# Tuning a minibinder against a chalcone isomerase domain

A tryptophan on a strand marks this site on the chalcone isomerase domain-containing protein from *Massilia eburnea*. Other hydrophobic side chains keep it company, and arginines flank the surface.

Target sequence: MASPTWRDEVPDALVVGRGEMRWLGFRIYRAVLWGDRQPFDPGSKFALQLTYYRSISRDRLVNTSMDEMRRIGSAPRDEVGQTRWRSLLQGAFVDVQPGDQLTGVSIPGYGMRFYHGEKQLADISDPVLAKAFFDIWLNEKSRDPELRSQLLGKSP

Starting minibinder, 91 residues: SKEAEEKFLKELEKKLEELKKELLEEAKEGKFDGMSYKEIEELFLNKLQSFVIDYGADHGDEITDKEILRVYKRVKKKALKFLRKVVPKNQ

A model of the two together, with the target as the first chain:
Amino acid sequence: MASPTWRDEVPDALVVGRGEMRWLGFRIYRAVLWGDRQPFDPGSKFALQLTYYRSISRDRLVNTSMDEMRRIGSAPRDEVGQTRWRSLLQGAFVDVQPGDQLTGVSIPGYGMRFYHGEKQLADISDPVLAKAFFDIWLNEKSRDPELRSQLLGKSP
Amino acid sequence: SKEAEEKFLKELEKKLEELKKELLEEAKEGKFDGMSYKEIEELFLNKLQSFVIDYGADHGDEITDKEILRVYKRVKKKALKFLRKVVPKNQ
């Protein structure tokens, strides 16, 4: 039998939008935002699927995520809270190689789940962390407003 | 700055030397048997580029993106020269 996939989490998922993250002309990953409704509602169940073009370590993925949540202002201000969030993300990520997919599923009121390909890596029952995490891409303060626009399905 | 570029150049050249040694040892072990020159080049350059990406993430306050790219292009030429010398083309 095939293992459960993130698609089991978002039945009848549809593509809201897609984009690509680049740095210095190096392609880093492509991204697809999957939603369960039109128009897209960030308060509903959705999945953000990243397909990497590069090898990136788990520690780099965690550190970058924490840095962005702090920059946006959504991370806890205290060190204990930040340490807890870092620890949860360390359990949710793995080293990625070219072609690898990491998919995060937002589950309203509950938290989020992470998949490496079809394998569930983590189940994080923390809705504040989940909101902060996906806001890295979806918040108006995102570092990459063009990628945000593309993911949200807005015309060029 | 010239100082930031020189520092990065030294680090990237050190990484290149590490990758050269790794490639030669892996080749002795037969890890590239059946691979084309272009496939080996892509693997080698991908490792060098990953170092560049990590360096930029760690040193963004010290060196600009333009400076990083300039140094990378220079070291990439050295990497390609090495590969042409040591990797047979479709033998």

Every complex here is a model, and every binding outcome is a prediction drawn from those models, not a measurement.

The binder's helices 2 and 3 cover the target's W23, L24 and F26, while helix 2 also reaches target I28, R54 and R60. Each trial mutates the baseline, the best design so far, which is initially the starting sequence.

## Trial 1: D54H/L69W

Predicted affinity after D54H/L69W stands far below the baseline's. Binder D54 on helix 2 forms a salt bridge with target R60, and L69 on helix 3 grazes target L24. The variant has no reliable pose, so lost charge pairing and added bulk are both possible causes. The starting design stays.

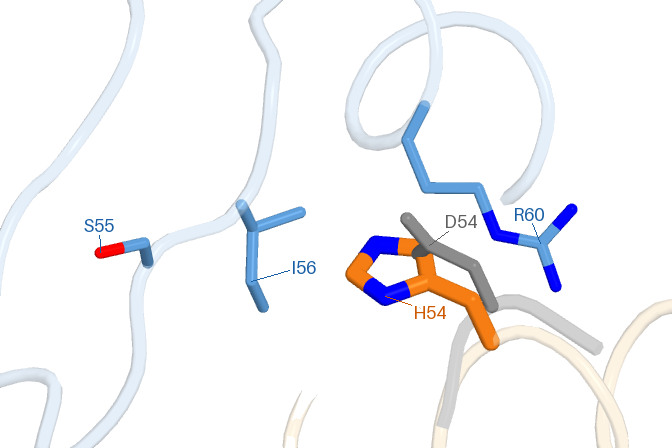
D54H near target S55, I56 and R60, with the old side chain gray, the new one orange and target residues blue. Dashes in these pictures mark polar contacts in a single prediction; the text follows the consensus of the predictions, so the two can differ.

## Trial 2: K38E/D54H

With K38E/D54H, modeled binding deteriorates sharply, and the pair is dropped. Binder K38 on helix 2 has no steady contact with the target, and again no dependable pose emerges. Suspicion falls on the shared D54H, although it has not been tested alone.

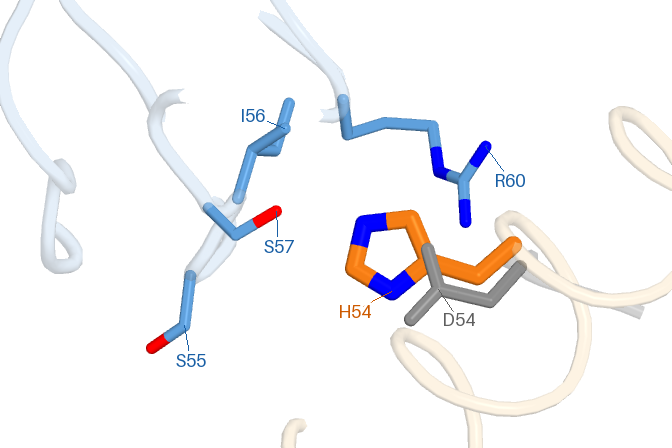
D54H beside target S55, I56, S57 and R60.

## Trial 3: S50T/D54H

S50T/D54H greatly improves predicted binding. On helix 2, S50 makes no lasting contact, whereas T50 brushes target R54 and S55. H54 gives up the salt bridge but still rests against target R60 and hydrogen-bonds to the target's S55 backbone. Binder A57 loses touch with R60.

Histidine can therefore fit here, perhaps helped by threonine's extra methyl group one turn away, though neither mutation earns separate credit. Both enter the baseline.

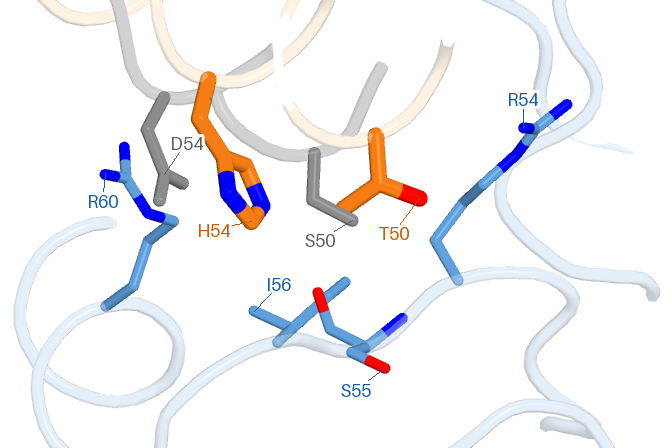
S50T and D54H with target R54, S55, I56 and R60.

## Trial 4: I68G/L69F

The I68G/L69F variant has much lower predicted affinity and is discarded. In the baseline's helix 3, I68 leans on target L24 and L69 just reaches it. The variant finds no convincing pose. Glycine removes a hydrophobic side chain and tends to loosen helices, a plausible cause, though F69 may contribute.

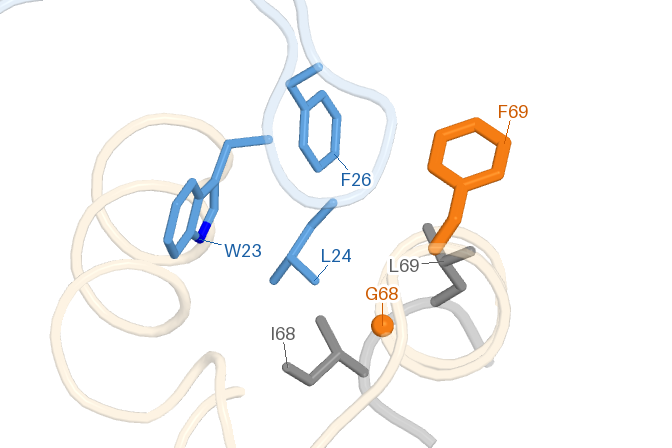
I68G and L69F with target W23, L24 and F26.

## Trial 5: D65K

Computed affinity after D65K stands about level with the baseline's. Aspartate and lysine both lie against target L24 from helix 3, suggesting that this contact cares little about charge. The baseline keeps D65.

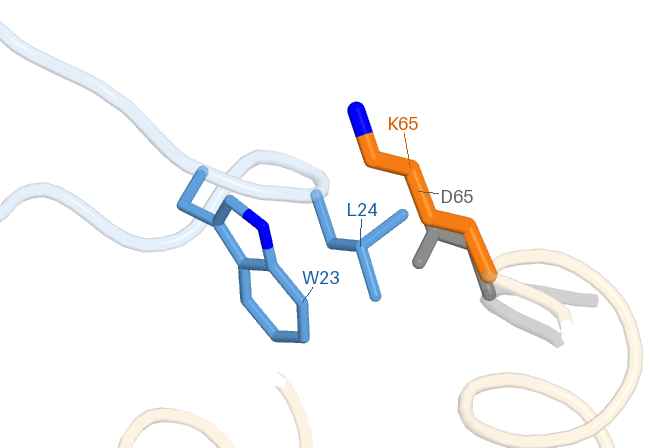
D65K beside target W23 and L24.

## Trial 6: L69W

With L69W alone, predicted binding improves over the baseline. Where leucine only skims target L24, tryptophan settles against both L24 and F26. Its broad ring probably buries more of this hydrophobic patch. W69 is carried forward, a reminder that a mutation from a losing pair can help in another setting.

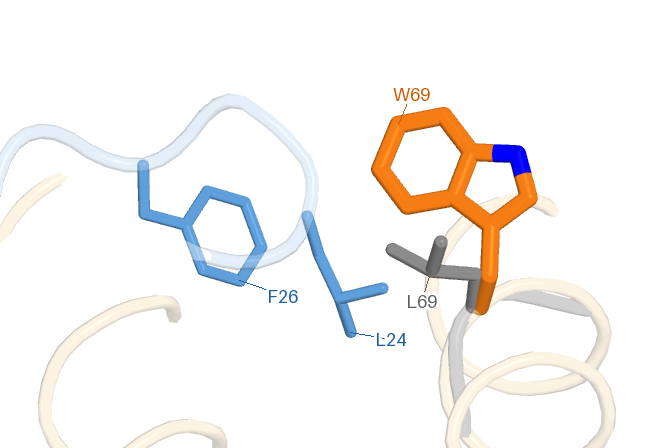
L69W with target L24 and F26, the old binder laid onto the new pose.

## Trial 7: I53A/D65P

I53A/D65P severely weakens modeled binding. Binder I53 on helix 2 spans target W23, F26, I28 and R54, while D65 now hydrogen-bonds to W23 and contacts W23 and L24. No trustworthy pose remains. Alanine could leave a cavity and proline could distort helix 3; neither is kept.

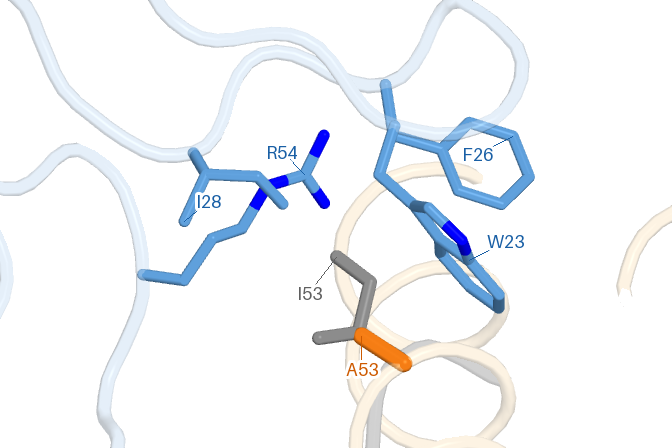
I53A with target W23, F26, I28 and R54, the variant laid onto the earlier design's pose.

## Trial 8: H54Q/D58Q

The H54Q/D58Q variant falls far short of the baseline in predicted affinity. In the baseline, H54 hydrogen-bonds to target R60 and the S55 backbone, and D58 on helix 2 forms a salt bridge with R60. Neutral glutamine cannot replace that charge pairing, which may help explain why the variant's pose is uncertain. The baseline stands.

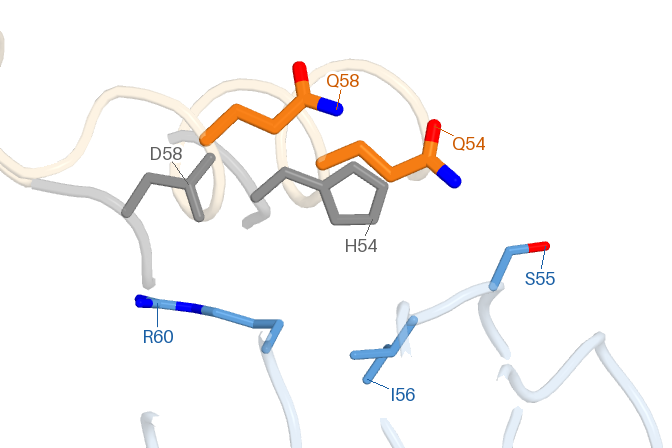
H54Q and D58Q near target S55, I56 and R60.

## Trial 9: T50V/I53L

Predicted affinity after T50V/I53L lies well below the baseline's, and the pair is set aside. Valine removes the hydroxyl of T50 beside target R54 and S55. Leucine moves the branch point of I53, which sits against the target's aromatic rings. Both changes look conservative, but without a reliable pose the cause stays unresolved.

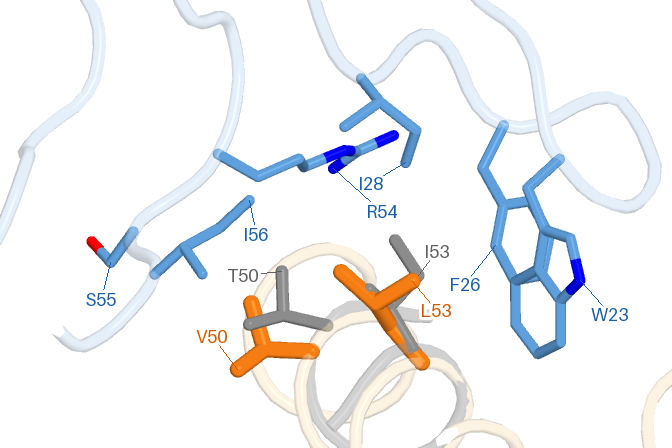
T50V and I53L with target W23, F26, I28, R54, S55 and I56.

## Trial 10: A27K/D65K

With A27K/D65K, modeled binding improves. Position 27 on helix 1 makes no steady target contact as either residue. K65 lies along target W23 and L24 but lacks aspartate's hydrogen bond to W23. Elsewhere, binder N46 gains a hydrogen bond to the target's Y53 backbone, V52 leaves W23, and H54 loses its hydrogen bond to R60.

These shifts offer no clear explanation, and D65K alone was neutral on an earlier baseline. Both mutations are carried forward.

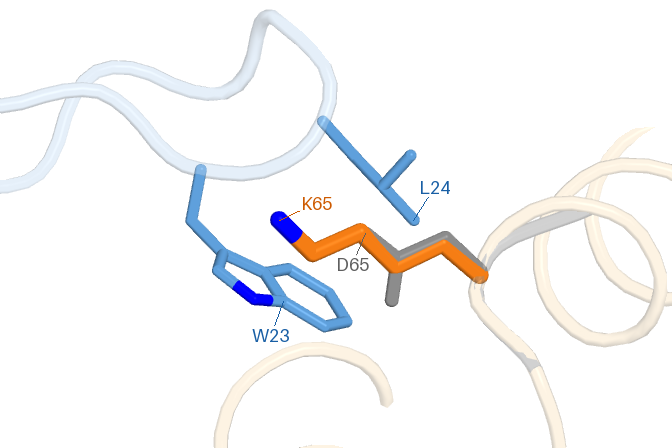
D65K with target W23 and L24, the old binder laid onto the new pose.

## Trial 11: H54N

H54N greatly weakens predicted binding. Like histidine, asparagine sits against target R60, and it even adds a hydrogen bond there. The contacts do not explain the loss, though histidine's flat ring may fit the arginine better than a small amide does. H54 stays.

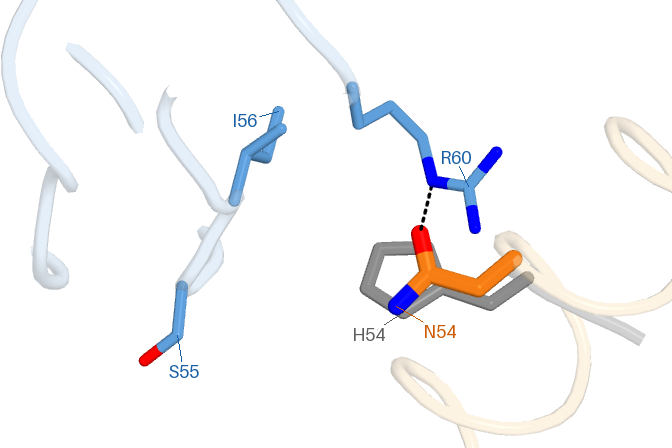
H54N near target S55, I56 and R60.

## Trial 12: I53H/K65L

The I53H/K65L variant has far lower computed affinity and is dropped. H53 retains target W23 and I28 but loses F26 and R54. L65 touches W23 and L24 as lysine does, and binder V52 regains W23. A polar ring at the hydrophobic center seems the likelier cause, although it is not isolated.

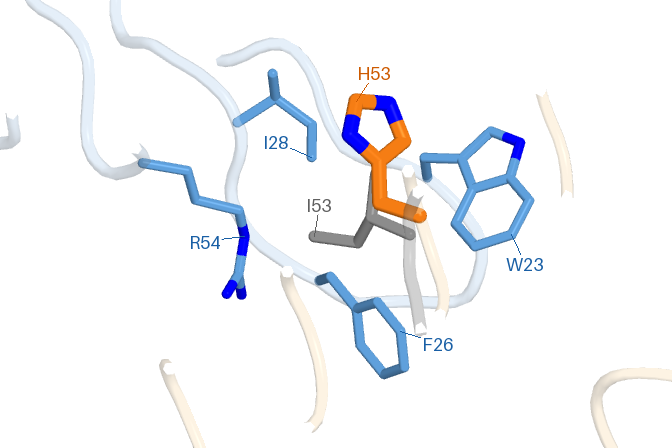
I53H with target W23, F26, I28 and R54.

## Trial 13: I53M/Y72Q

Modeled affinity after I53M/Y72Q stands far below the baseline's. M53 keeps target W23 and I28 and reaches I56, but lets go of F26 and R54. On helix 3, Q72 still meets F26, now without tyrosine's ring, while binder W69 loses that contact. Thinner coverage of F26 plausibly explains the drop. Neither mutation is kept.

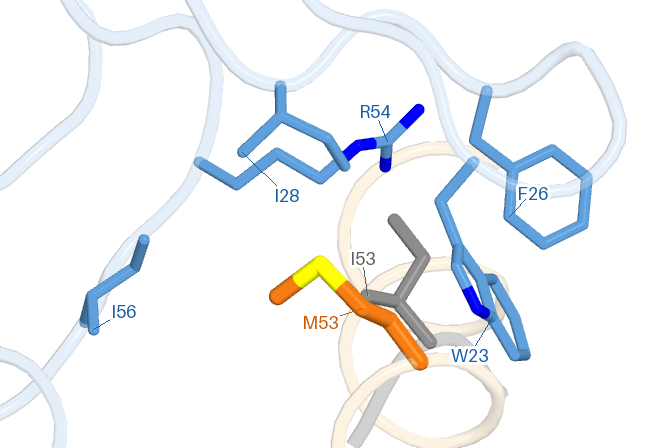
I53M with target W23, F26, I28, R54 and I56.

## Trial 14: N46Q

With N46Q, predicted binding deteriorates. On helix 2, glutamine preserves asparagine's hydrogen bond to the target's Y53 backbone and its packing against target R54, and adds hydrogen bonds to R54. The richer contacts do not account for the result; ordering a longer side chain may cost more than it returns. N46 stays.

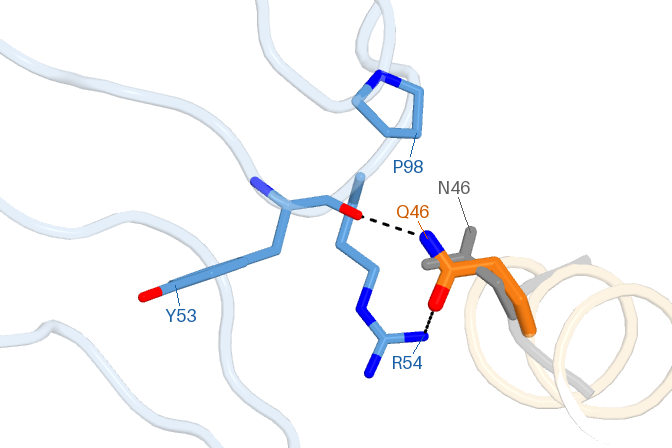
N46Q with target Y53, R54 and P98.

## Trial 15: H54Q

H54Q alone weakens predicted binding, so histidine remains. Both side chains rest against target R60, but a second amide falling short supports a role for the ring's shape. The larger loss in trial 8 hints that D58 also matters, although that baseline differed.

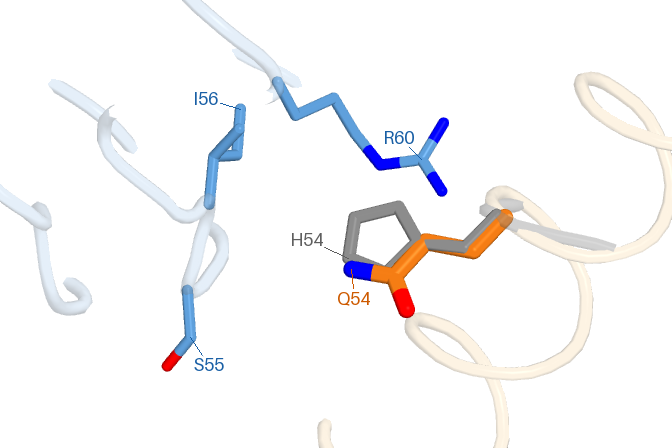
H54Q beside target S55, I56 and R60.

## Trial 16: Q49K/Y72F

The Q49K/Y72F variant has sharply reduced predicted affinity and is discarded. On helix 2, Q49 touches target F26 and R54 and hydrogen-bonds to R54; K49 keeps only F26. F72 still contacts F26, while binder N46 loses its bond to the target's Y53 backbone. Lysine may be repelled by the arginine, but the missing tyrosine hydroxyl could also matter.

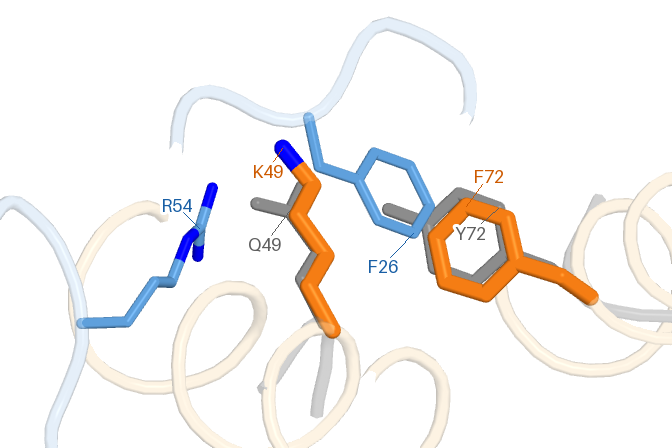
Q49K and Y72F with target F26 and R54.

## Trial 17: E13L/K27L

Computed affinity after E13L/K27L roughly matches the baseline's, which is retained. Neither helix 1 position contacts the target steadily, before or after. The result suggests that lysine itself is not essential at 27.

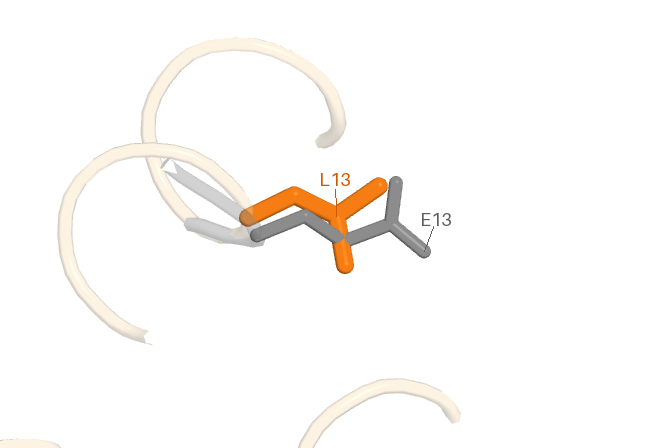
E13L, with no target residue close enough to be drawn.

## Trial 18: I68L/Y72I

With I68L/Y72I, modeled binding deteriorates markedly, and the baseline stays. L68 keeps isoleucine's contacts with target W23 and L24, and I72 still meets F26. However, binder V52 loses F26 and K65 loses W23. The changed shapes may unsettle their neighbors' packing, with neither mutation singled out.

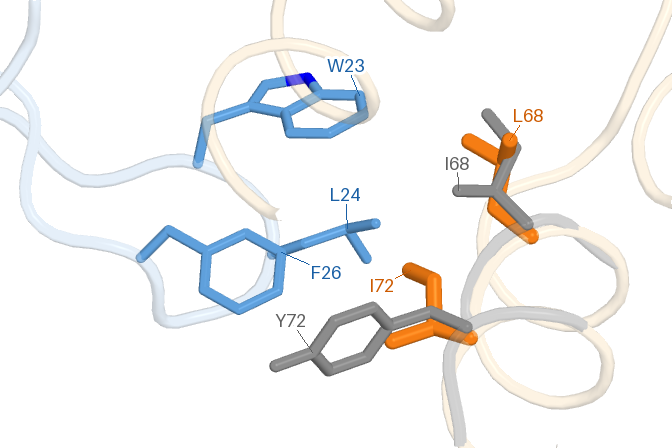
I68L and Y72I with target W23, L24 and F26.

## The resulting design

The best design comes from trial 10 and carries A27K/S50T/D54H/D65K/L69W. It is predicted to bind far better than the start, with a confidently modeled interface.

Final sequence: SKEAEEKFLKELEKKLEELKKELLEEKKEGKFDGMSYKEIEELFLNKLQTFVIHYGADHGDEITKKEIWRVYKRVKKKALKFLRKVVPKNQ

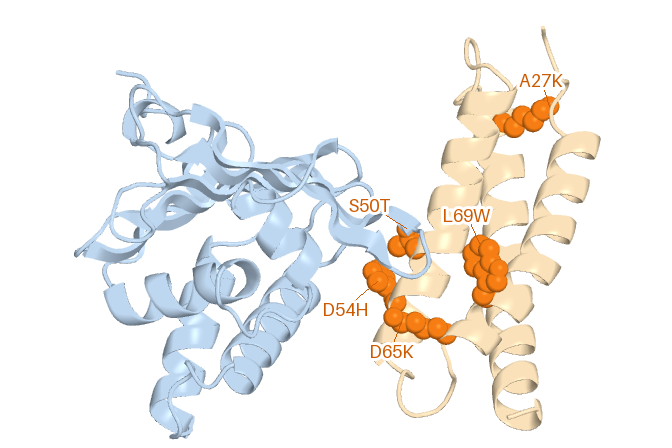
The final complex, with the target pale blue, the binder pale orange and side chains that differ from the start as orange spheres.

## What this target wants

The predictions favor close hydrophobic coverage of target W23, L24, F26 and I28. Branched I53 anchors the binder's center, V52, W69 and Y72 surround F26, and I68 and K65 cover W23 and L24. Tryptophan at 69 is the only mutation that improves predicted binding on its own. Position 65 accepts either charge.

At the polar edge, the models favor neutral amides: short N46 for the target's Y53 backbone and Q49 for target R54. Target R60 is best served by histidine at binder position 54, introduced together with T50, and by acidic D58.

The predictions argue against amides at 54 and a longer side chain at 46, even when they add hydrogen bonds. They also discourage replacing I53, I68 or Y72, placing lysine at 49, or putting glycine or proline into helix 3, although that evidence comes entirely from paired mutations.